Improving a nanobody's modelled fit to a bacterial methyltransferase

The starting design is a 120-residue nanobody set against a mostly helical surface of its target, a bacterial methylated-DNA-[protein]-cysteine S-methyltransferase. All structures here are computed, and each change in binding is a prediction model's judgement of the interface, not a measurement.

Target: MVTMAGSPSTPAHRIPEYADRVLAATERIPAGRVMTYGDIAAQLGEGGPRQVGRVMALWGGAVPWWRVIRADGRLLPGHEHRALAHYRAEGTPLRDAAAQGEPPRVDLRRARWEGPVTD

Starting binder: QGQLVESGGGLVQPGGSLRLSCADAGDTFSLSVMAWYRQAPGKERELVARILLSGSTKYADFVKGRFTISRDNAKSTLYLQMNSLKPEDTAMYYCARARGIFDEGGGYYWGQGTRVTVSA

Predicted starting complex, target first:
């Protein structure tokens, strides 16, 4: 188990740079839009969703962490109220929970951001 | 988790300089994203400068090269060198250390702040 964020292909001395890249990619996500952990990894061309998740777990408080989510749209466990407040403030599309009393999910079909367009 | 203690604030004339310090009693200082924020009365807290894990820095546009963030891992201390101070820099200045997202839903751990007043 890797104790610091990074992919198996990332040398240990470059983990701070990888973490900085994950955090910077998260900051670029527009308000009202989201990316999955896998989307971030694909955007960077480095690491995978687990490595992105570890960076967020350790240092994600510095960035709009609620904009990086699971592919199923579930809100951050244990912090649904904080995440929901952000989504409502930013106009992030939500969809109803399947059962009454459960929190809504992010509607990825409407909210998913494809990343920056180079041209 | 450590406690963040800021110092170095005070009253200074326009054009003057101050060096803010933030002592971090925690044992993870060198593995932390650290920042300075400020808050003027009636305004929202705003980023002044941030230093990332690699040592890369980011500054708010209003800084315009006047401030420099740095850290000394041996002393577990974050610094903000503030030069060419203006009256609009008057605010409470807060040291901040980034949380992980599972730690109370993210955000920062905040110090108590140190006051900077810039007036003739």
């Amino acid at each position: 188990m890797v104790t610091m964020a990074g992919s198996p292909s990332t040398p240990a001395h470059r983990i701070p740079e990888y973490a900085d890249r994950v955090l910077a990619a998260t900051e670029r996500i527009p308000a009202g839009r989201v990316m999955t952990y896998g989307d971030i990894a694909a955007q960077l061309g480095e690491g995978g969703p687990r490595q992105v998740g570890r960076v967020m777990a350790l240092w994600g408080g510095a960035v709009p962490w609620w904009r990086v989510i699971r592919a199923d749209g579930r809100l951050l466990p244990g912090h649904e109220h904080r995440a929901l407040a952000h989504y409502r403030a930013e106009g992030t599309p939500l969809r109803d929970a399947a059962a009454q009393g459960e929190p809504p999910r992010v509607d990825l079909r409407r909210a998913r951001w494809e990343g920056p367009v180079t041209d | 988790q450590g406690q963040l203690v800021e110092s170095g604030g005070g009253l200074v004339q326009p054009g003057g300089s101050l060096r803010l310090s933030c002592a971090d009693a925690g044992d993870t200082f060198s593995l932390s994203v650290m920042a300075w924020y400020r808050q003027a009365p009636g305004k929202e807290r705003e980023l002044v400068a941030r230093i990332l894990l690699s040592g890369s820095t980011k500054y708010a546009d209003f800084v315009k090269g006047r401030f420099t963030i740095s850290r000394d891992n041996a002393k577990s201390t974050l610094y903000l060198q503030m030069n060419s101070l203006k009256p609009e820099d008057t605010a409470m200045y807060y040291c901040a250390r980034a949380r992980g997202i599972f730690d109370e839903g993210g955000g920062y751990y905040w110090g108590q702040g140190t006051r900077v007043t810039v007036s003739a």

Numbering runs sequentially along each chain, without an antibody scheme. Of the binder's three loops, CDR1 rests V33 against target W59 and A62. CDR2 hydrogen-bonds to target D20 and forms salt bridges from R50 and K58 to target E27. CDR3 makes backbone hydrogen bonds to target M56 and G61 and tucks I101 among target M56, G60, W65 and L76.

In CDR3, F102 lies against target A57 and L76. What does adding a hydroxyl with F102Y do?

Prediction: The modelled interface improves, and F102Y enters the running best. Tyrosine keeps both contacts and gains a backbone hydrogen bond to target H79, perhaps by seating the loop differently.

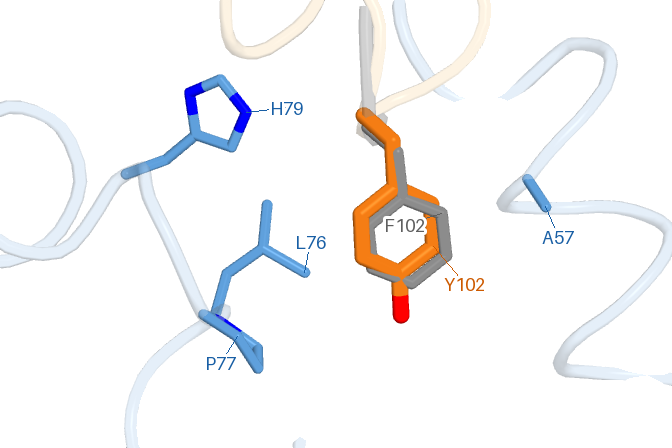
F102Y, with the old side chain gray, the new one orange, and target A57, L76, P77 and H79 blue. In every panel, a dashed line is a polar contact in that particular model; a bond that most other predictions lack is treated as absent in the text.

Nearby G106 only grazes target G61 and W65. How does the long, charged replacement G106R fare?

Prediction: The modelled interaction is about the same, and glycine stays. Arginine finds no lasting partner, while hydrogen bonds to target A62, W65 and R82 disappear at little apparent cost.

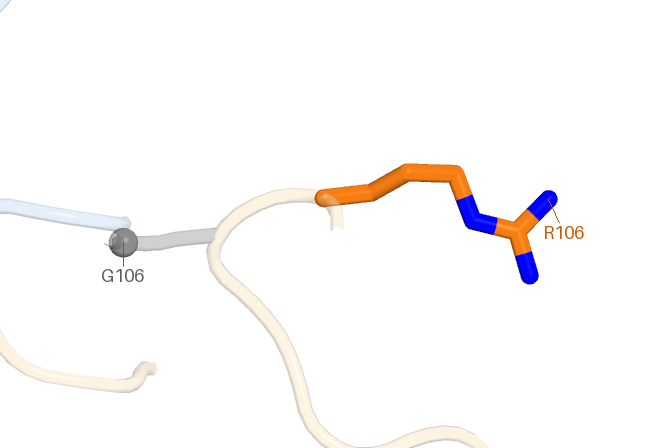
G106R, with the old binder overlaid on the new pose and no target residue near enough to draw.

S32 in CDR1 brushes target W59, and G100 in CDR3 skims target M56 through G61. What follows from S32E with G100D?

Prediction: The modelled interaction gets far weaker, and both are dropped. The binder cannot be placed reliably. A carboxylate so near the target backbone may be costly, but this step cannot separate the replacements.

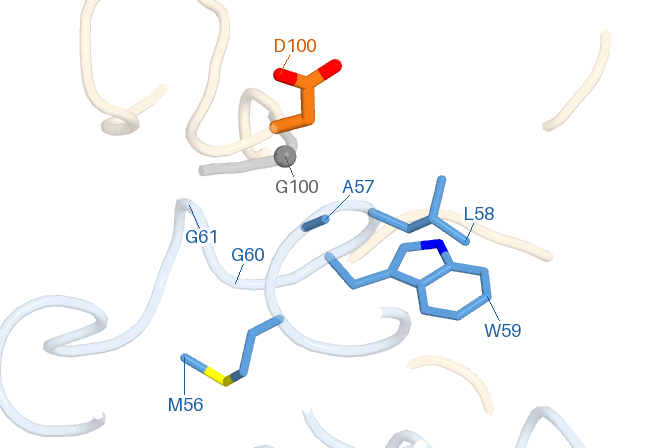
G100D beside target M56 through G61.

S54 in CDR2 touches target P16 and hydrogen-bonds to D20, while binder G106 still makes only glancing contact. What about S54T with G106P?

Prediction: The modelled interaction gets stronger, and both are carried forward. T54 keeps the hydrogen bonds and nestles against target P16, E17 and D20. P106 meets target W65, H79 and R82, with a backbone hydrogen bond to R82, although binder Y102, E104 and G105 lose theirs to that patch. Added packing and a stiffer loop may outweigh those losses.

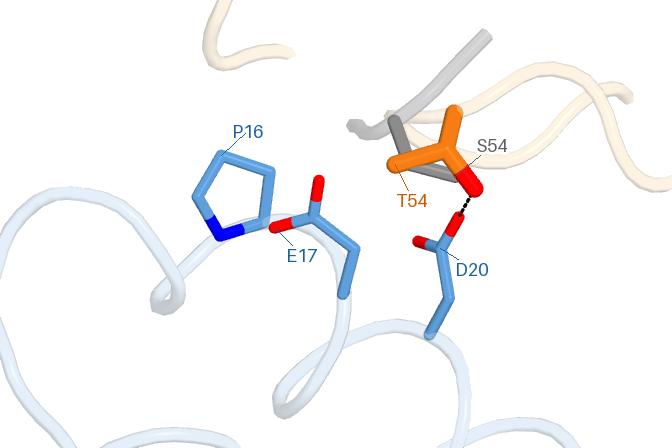
S54T beside target P16, E17 and D20.

D103 in CDR3 has no stable partner on the target. Does removing its charge with D103S matter?

Prediction: The modelled interface holds roughly level, so aspartate remains. Serine only brushes target H79 and R82. Binder Y102 regains its bond to H79 while P106 loses much of its contact, possibly an even trade.

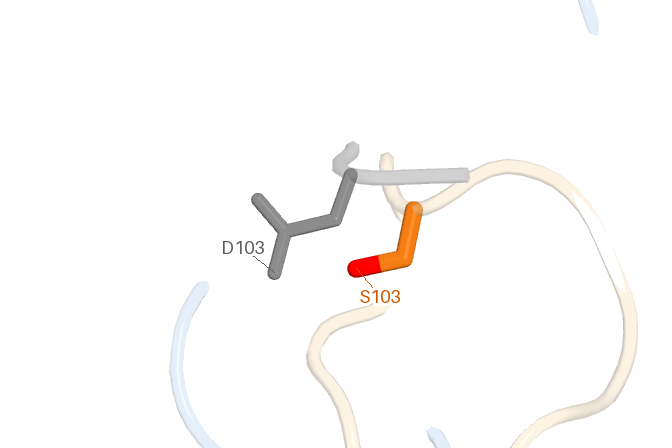
D103S, with no target residue close enough to show.

Binder T54 sits against target P16, E17 and D20, and G100 now shares a backbone hydrogen bond with target L58. What happens with T54S and G100D together?

Prediction: The modelled interface deteriorates sharply, and neither is kept. Again no trustworthy pose emerges. G100D is common to both collapses, which makes it the likely cause, though it is not tested alone.

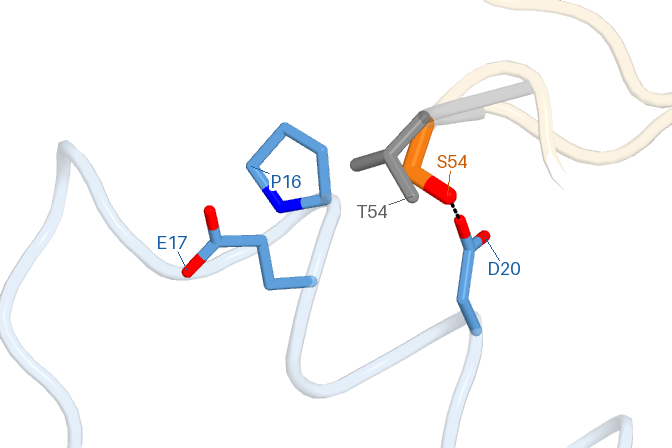
T54S near target P16, E17 and D20.

How does an uncharged replacement, G100I, do at that same glycine bonded to target L58?

Prediction: The modelled interaction gets weaker, so glycine stays. Isoleucine touches L58, but the backbone bond is gone, as are those from binder R99 to target G61 and from I101 to target M56. I101 bonds to target A57 instead. A side chain here probably pushes the loop out of alignment.

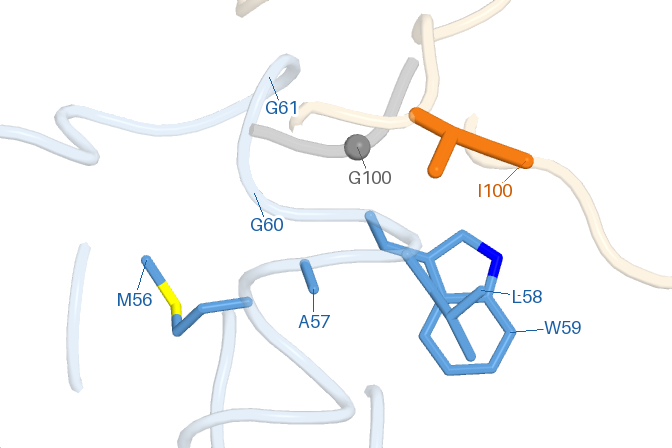
G100I alongside target M56 through G61.

Binder R50 forms a salt bridge with target E27, and P106 rests on target W65, H79 and R82. What comes of R50G with P106D?

Prediction: The modelled interface deteriorates, and the pair is set aside. Neither new residue holds a contact, and binder V33 and A98 come away from target A62. Losing the bridge, the proline packing or both could be responsible.

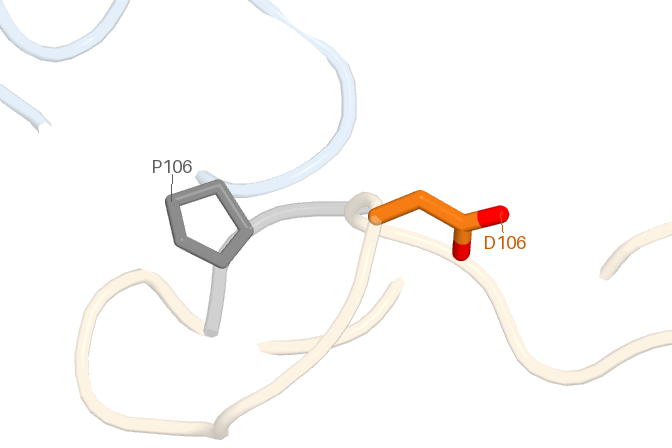
P106D, with the old binder overlaid on the new pose and no target residue within drawing range.

L52 in CDR2 leans on target D20 and L23. With acidic residues nearby, what does L52R do?

Prediction: The modelled interaction gets much weaker, and leucine stays. Arginine still touches D20 and gains a salt bridge to target E27, but leaves L23. It may crowd a site already next to the positive binder residues R50 and K58.

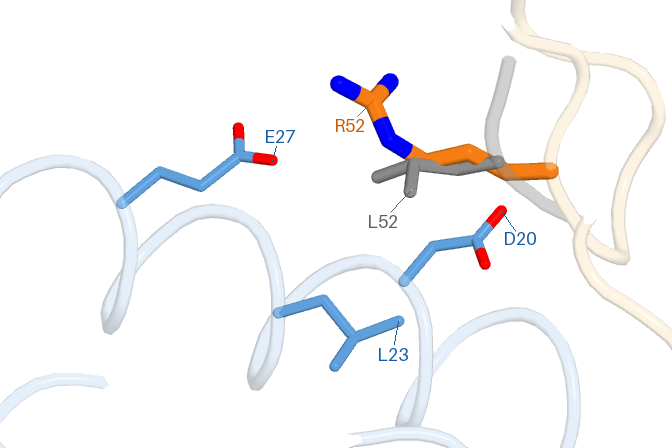
L52R with target D20, L23 and E27.

Suppose L52G instead removes the side chain lying on target D20 and L23. What then?

Prediction: The modelled interaction hardly changes, and the running best stands. Glycine just grazes D20, while binder S56 gains a hydrogen bond to it and K58 settles against target E27. These may offset the losses, which include contacts made by binder V33 and P106. Leaving L23 therefore seems insufficient to explain the arginine result.

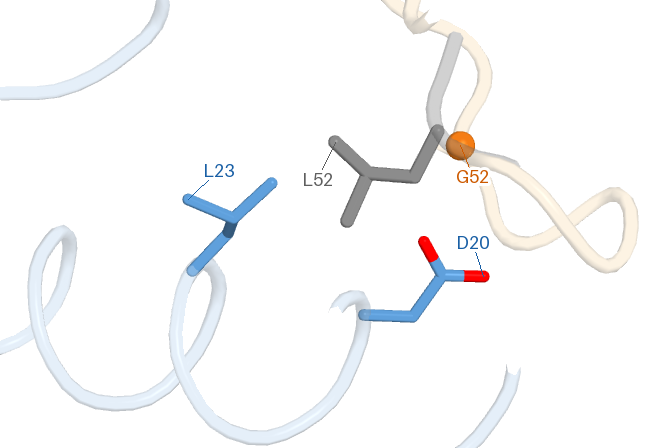
L52G with target D20 and L23.

What if R50Y puts an aromatic ring in place of the arginine that bridges to target E27?

Prediction: The modelled interface deteriorates greatly, so arginine is retained. Tyrosine touches and hydrogen-bonds to E27, but cannot pair with its charge. That loss probably matters, although the variant containing R50G suffers less, so the ring's shape may add a cost.

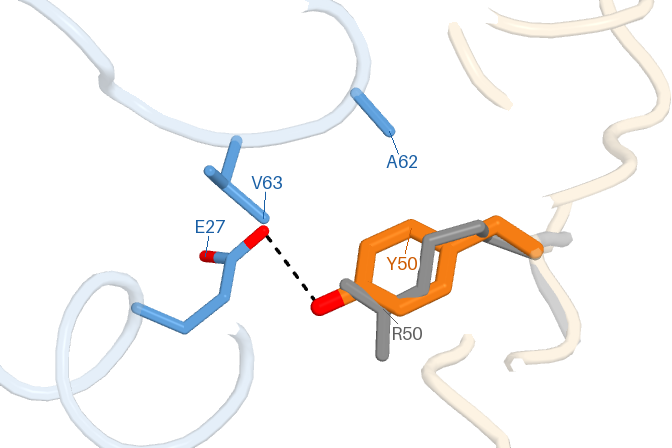
R50Y near target E27, A62 and V63.

Binder L52 contacts target D20 and L23, while I101 sits among target M56, G60, W65 and L76, bonded to the M56 backbone. How do L52R and I101L fare together?

Prediction: The modelled interaction gets far weaker, and both are discarded. R52 again bridges to target E27. L101 fills the same pocket, but its backbone now bonds to target A57 and H79. Since L52R alone causes a large drop, the effect of I101L is unclear.

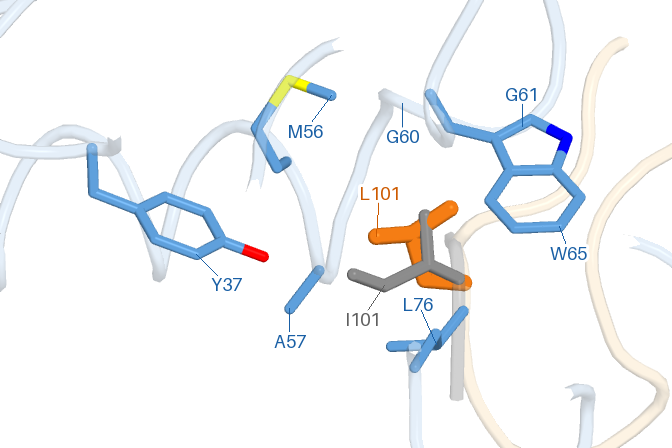
I101L among target Y37, M56, A57, G60, G61, W65 and L76.

S56 in CDR2 makes no lasting contact with the target. What does the nonpolar replacement S56L bring?

Prediction: The modelled interface improves, and S56L joins the running best. Leucine lightly touches target D20 and A24, and binder Y108 gains a hydrogen bond to the backbone of target A62. The benefit may be indirect, as leucine's own contacts explain little.

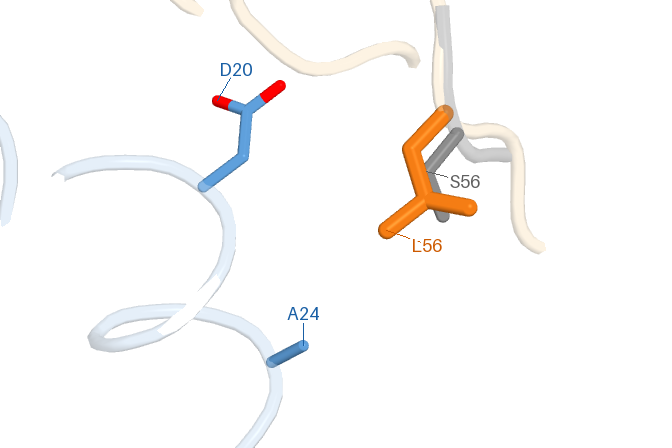
S56L beside target D20 and A24.

Binder T54 still contacts target P16, E17 and D20. What does T54S do by itself?

Prediction: The modelled interaction gets weaker, so threonine stays. Serine preserves the hydrogen bonds to D20 but no longer packs against it. Binder P106 and Y108 also lose contacts, though K58 gains a salt bridge to target E27. Threonine's methyl group seems to help seat the binder.

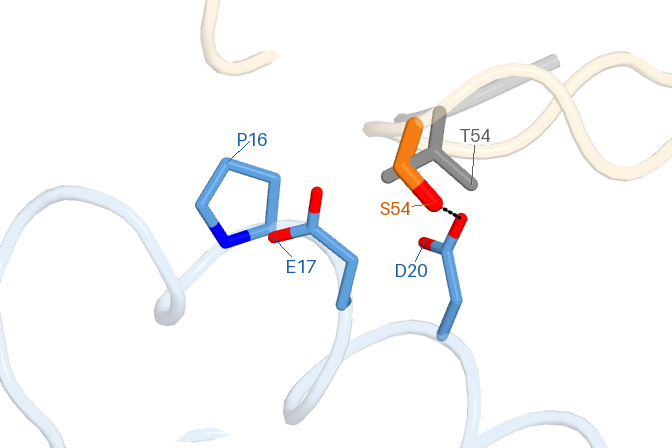
T54S with target P16, E17 and D20.

K58 in CDR2 only just reaches target E27 in the running best. How does K58Y compare?

Prediction: This step makes the modelled interface deteriorate, and lysine remains. Tyrosine lies against E27 and binder R50 gains contact with target A62, while L52 leaves target L23. Giving up a positive charge near E27 may be the cost.

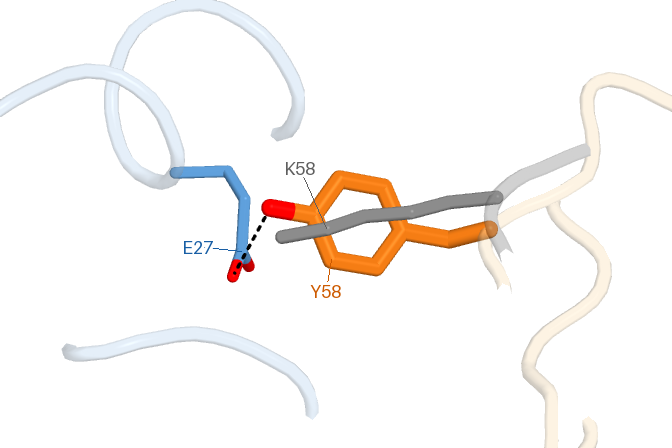
K58Y next to target E27.

What happens when L52Y enlarges the side chain resting on target D20 and L23?

Prediction: The modelled interaction weakens, and the replacement is dropped. Tyrosine keeps both partners, and binder R50 and K58 even gain contacts. The contacts do not explain the result, though excess bulk would fit the other variants here.

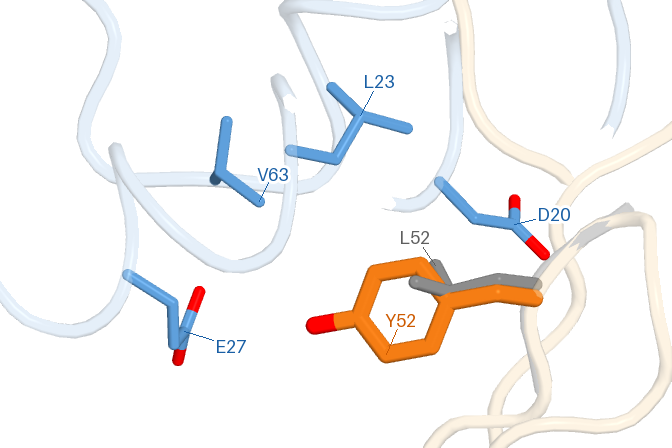
L52Y with target D20, L23, E27 and V63.

With binder L52 on target D20 and L23, and K58 grazing target E27, what does combining L52K with K58Y do?

Prediction: The modelled interface deteriorates, and neither is adopted. K52 keeps leucine's partners and bridges to E27, which Y58 also touches. K58Y is unfavorable alone, so lysine's share is uncertain, but the new bridge does not rescue the pair.

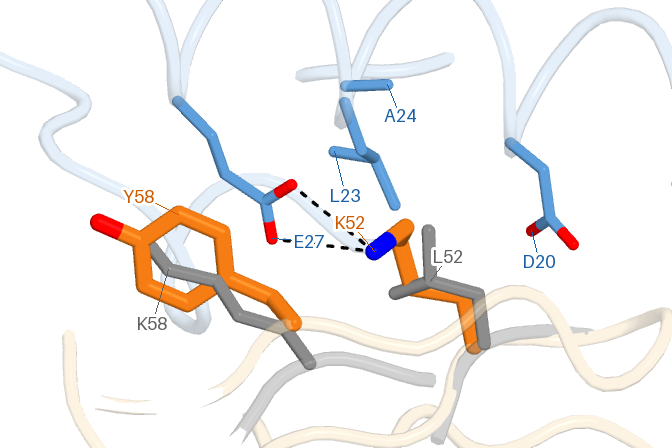
L52K and K58Y with target D20, L23, A24 and E27.

The best design overall carries S54T, S56L, F102Y and G106P. Its modelled interaction is far stronger than the starting design's, and its interface is predicted with moderate confidence.

Final binder: QGQLVESGGGLVQPGGSLRLSCADAGDTFSLSVMAWYRQAPGKERELVARILLTGLTKYADFVKGRFTISRDNAKSTLYLQMNSLKPEDTAMYYCARARGIYDEGPGYYWGQGTRVTVSA

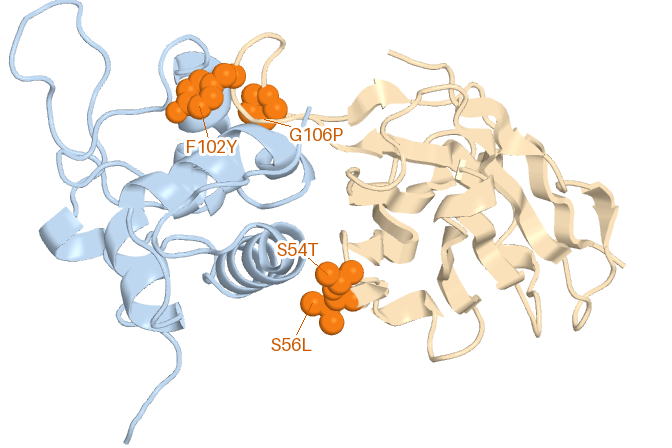
The final complex, with the target pale blue, the binder pale orange and the changed side chains as orange spheres.

Against this target, the predictions favor a CDR3 that lies close along the target backbone from M56 to G61. That means glycine at binder position 100, a nonpolar side chain such as isoleucine at 101, and tyrosine at 102. Proline at 106 appears to suit target W65, H79 and R82, though it is never tested alone. In CDR2, they favor arginine at 50 and lysine at 58 near target E27, threonine at 54 against target D20, and leucine at 56.

The predictions argue against adding a side chain at binder position 100, placing tyrosine at 50 or 58, or putting arginine or tyrosine at 52, where leucine and glycine do about equally well. They also give no support to reaching for another salt bridge to target E27 from position 52.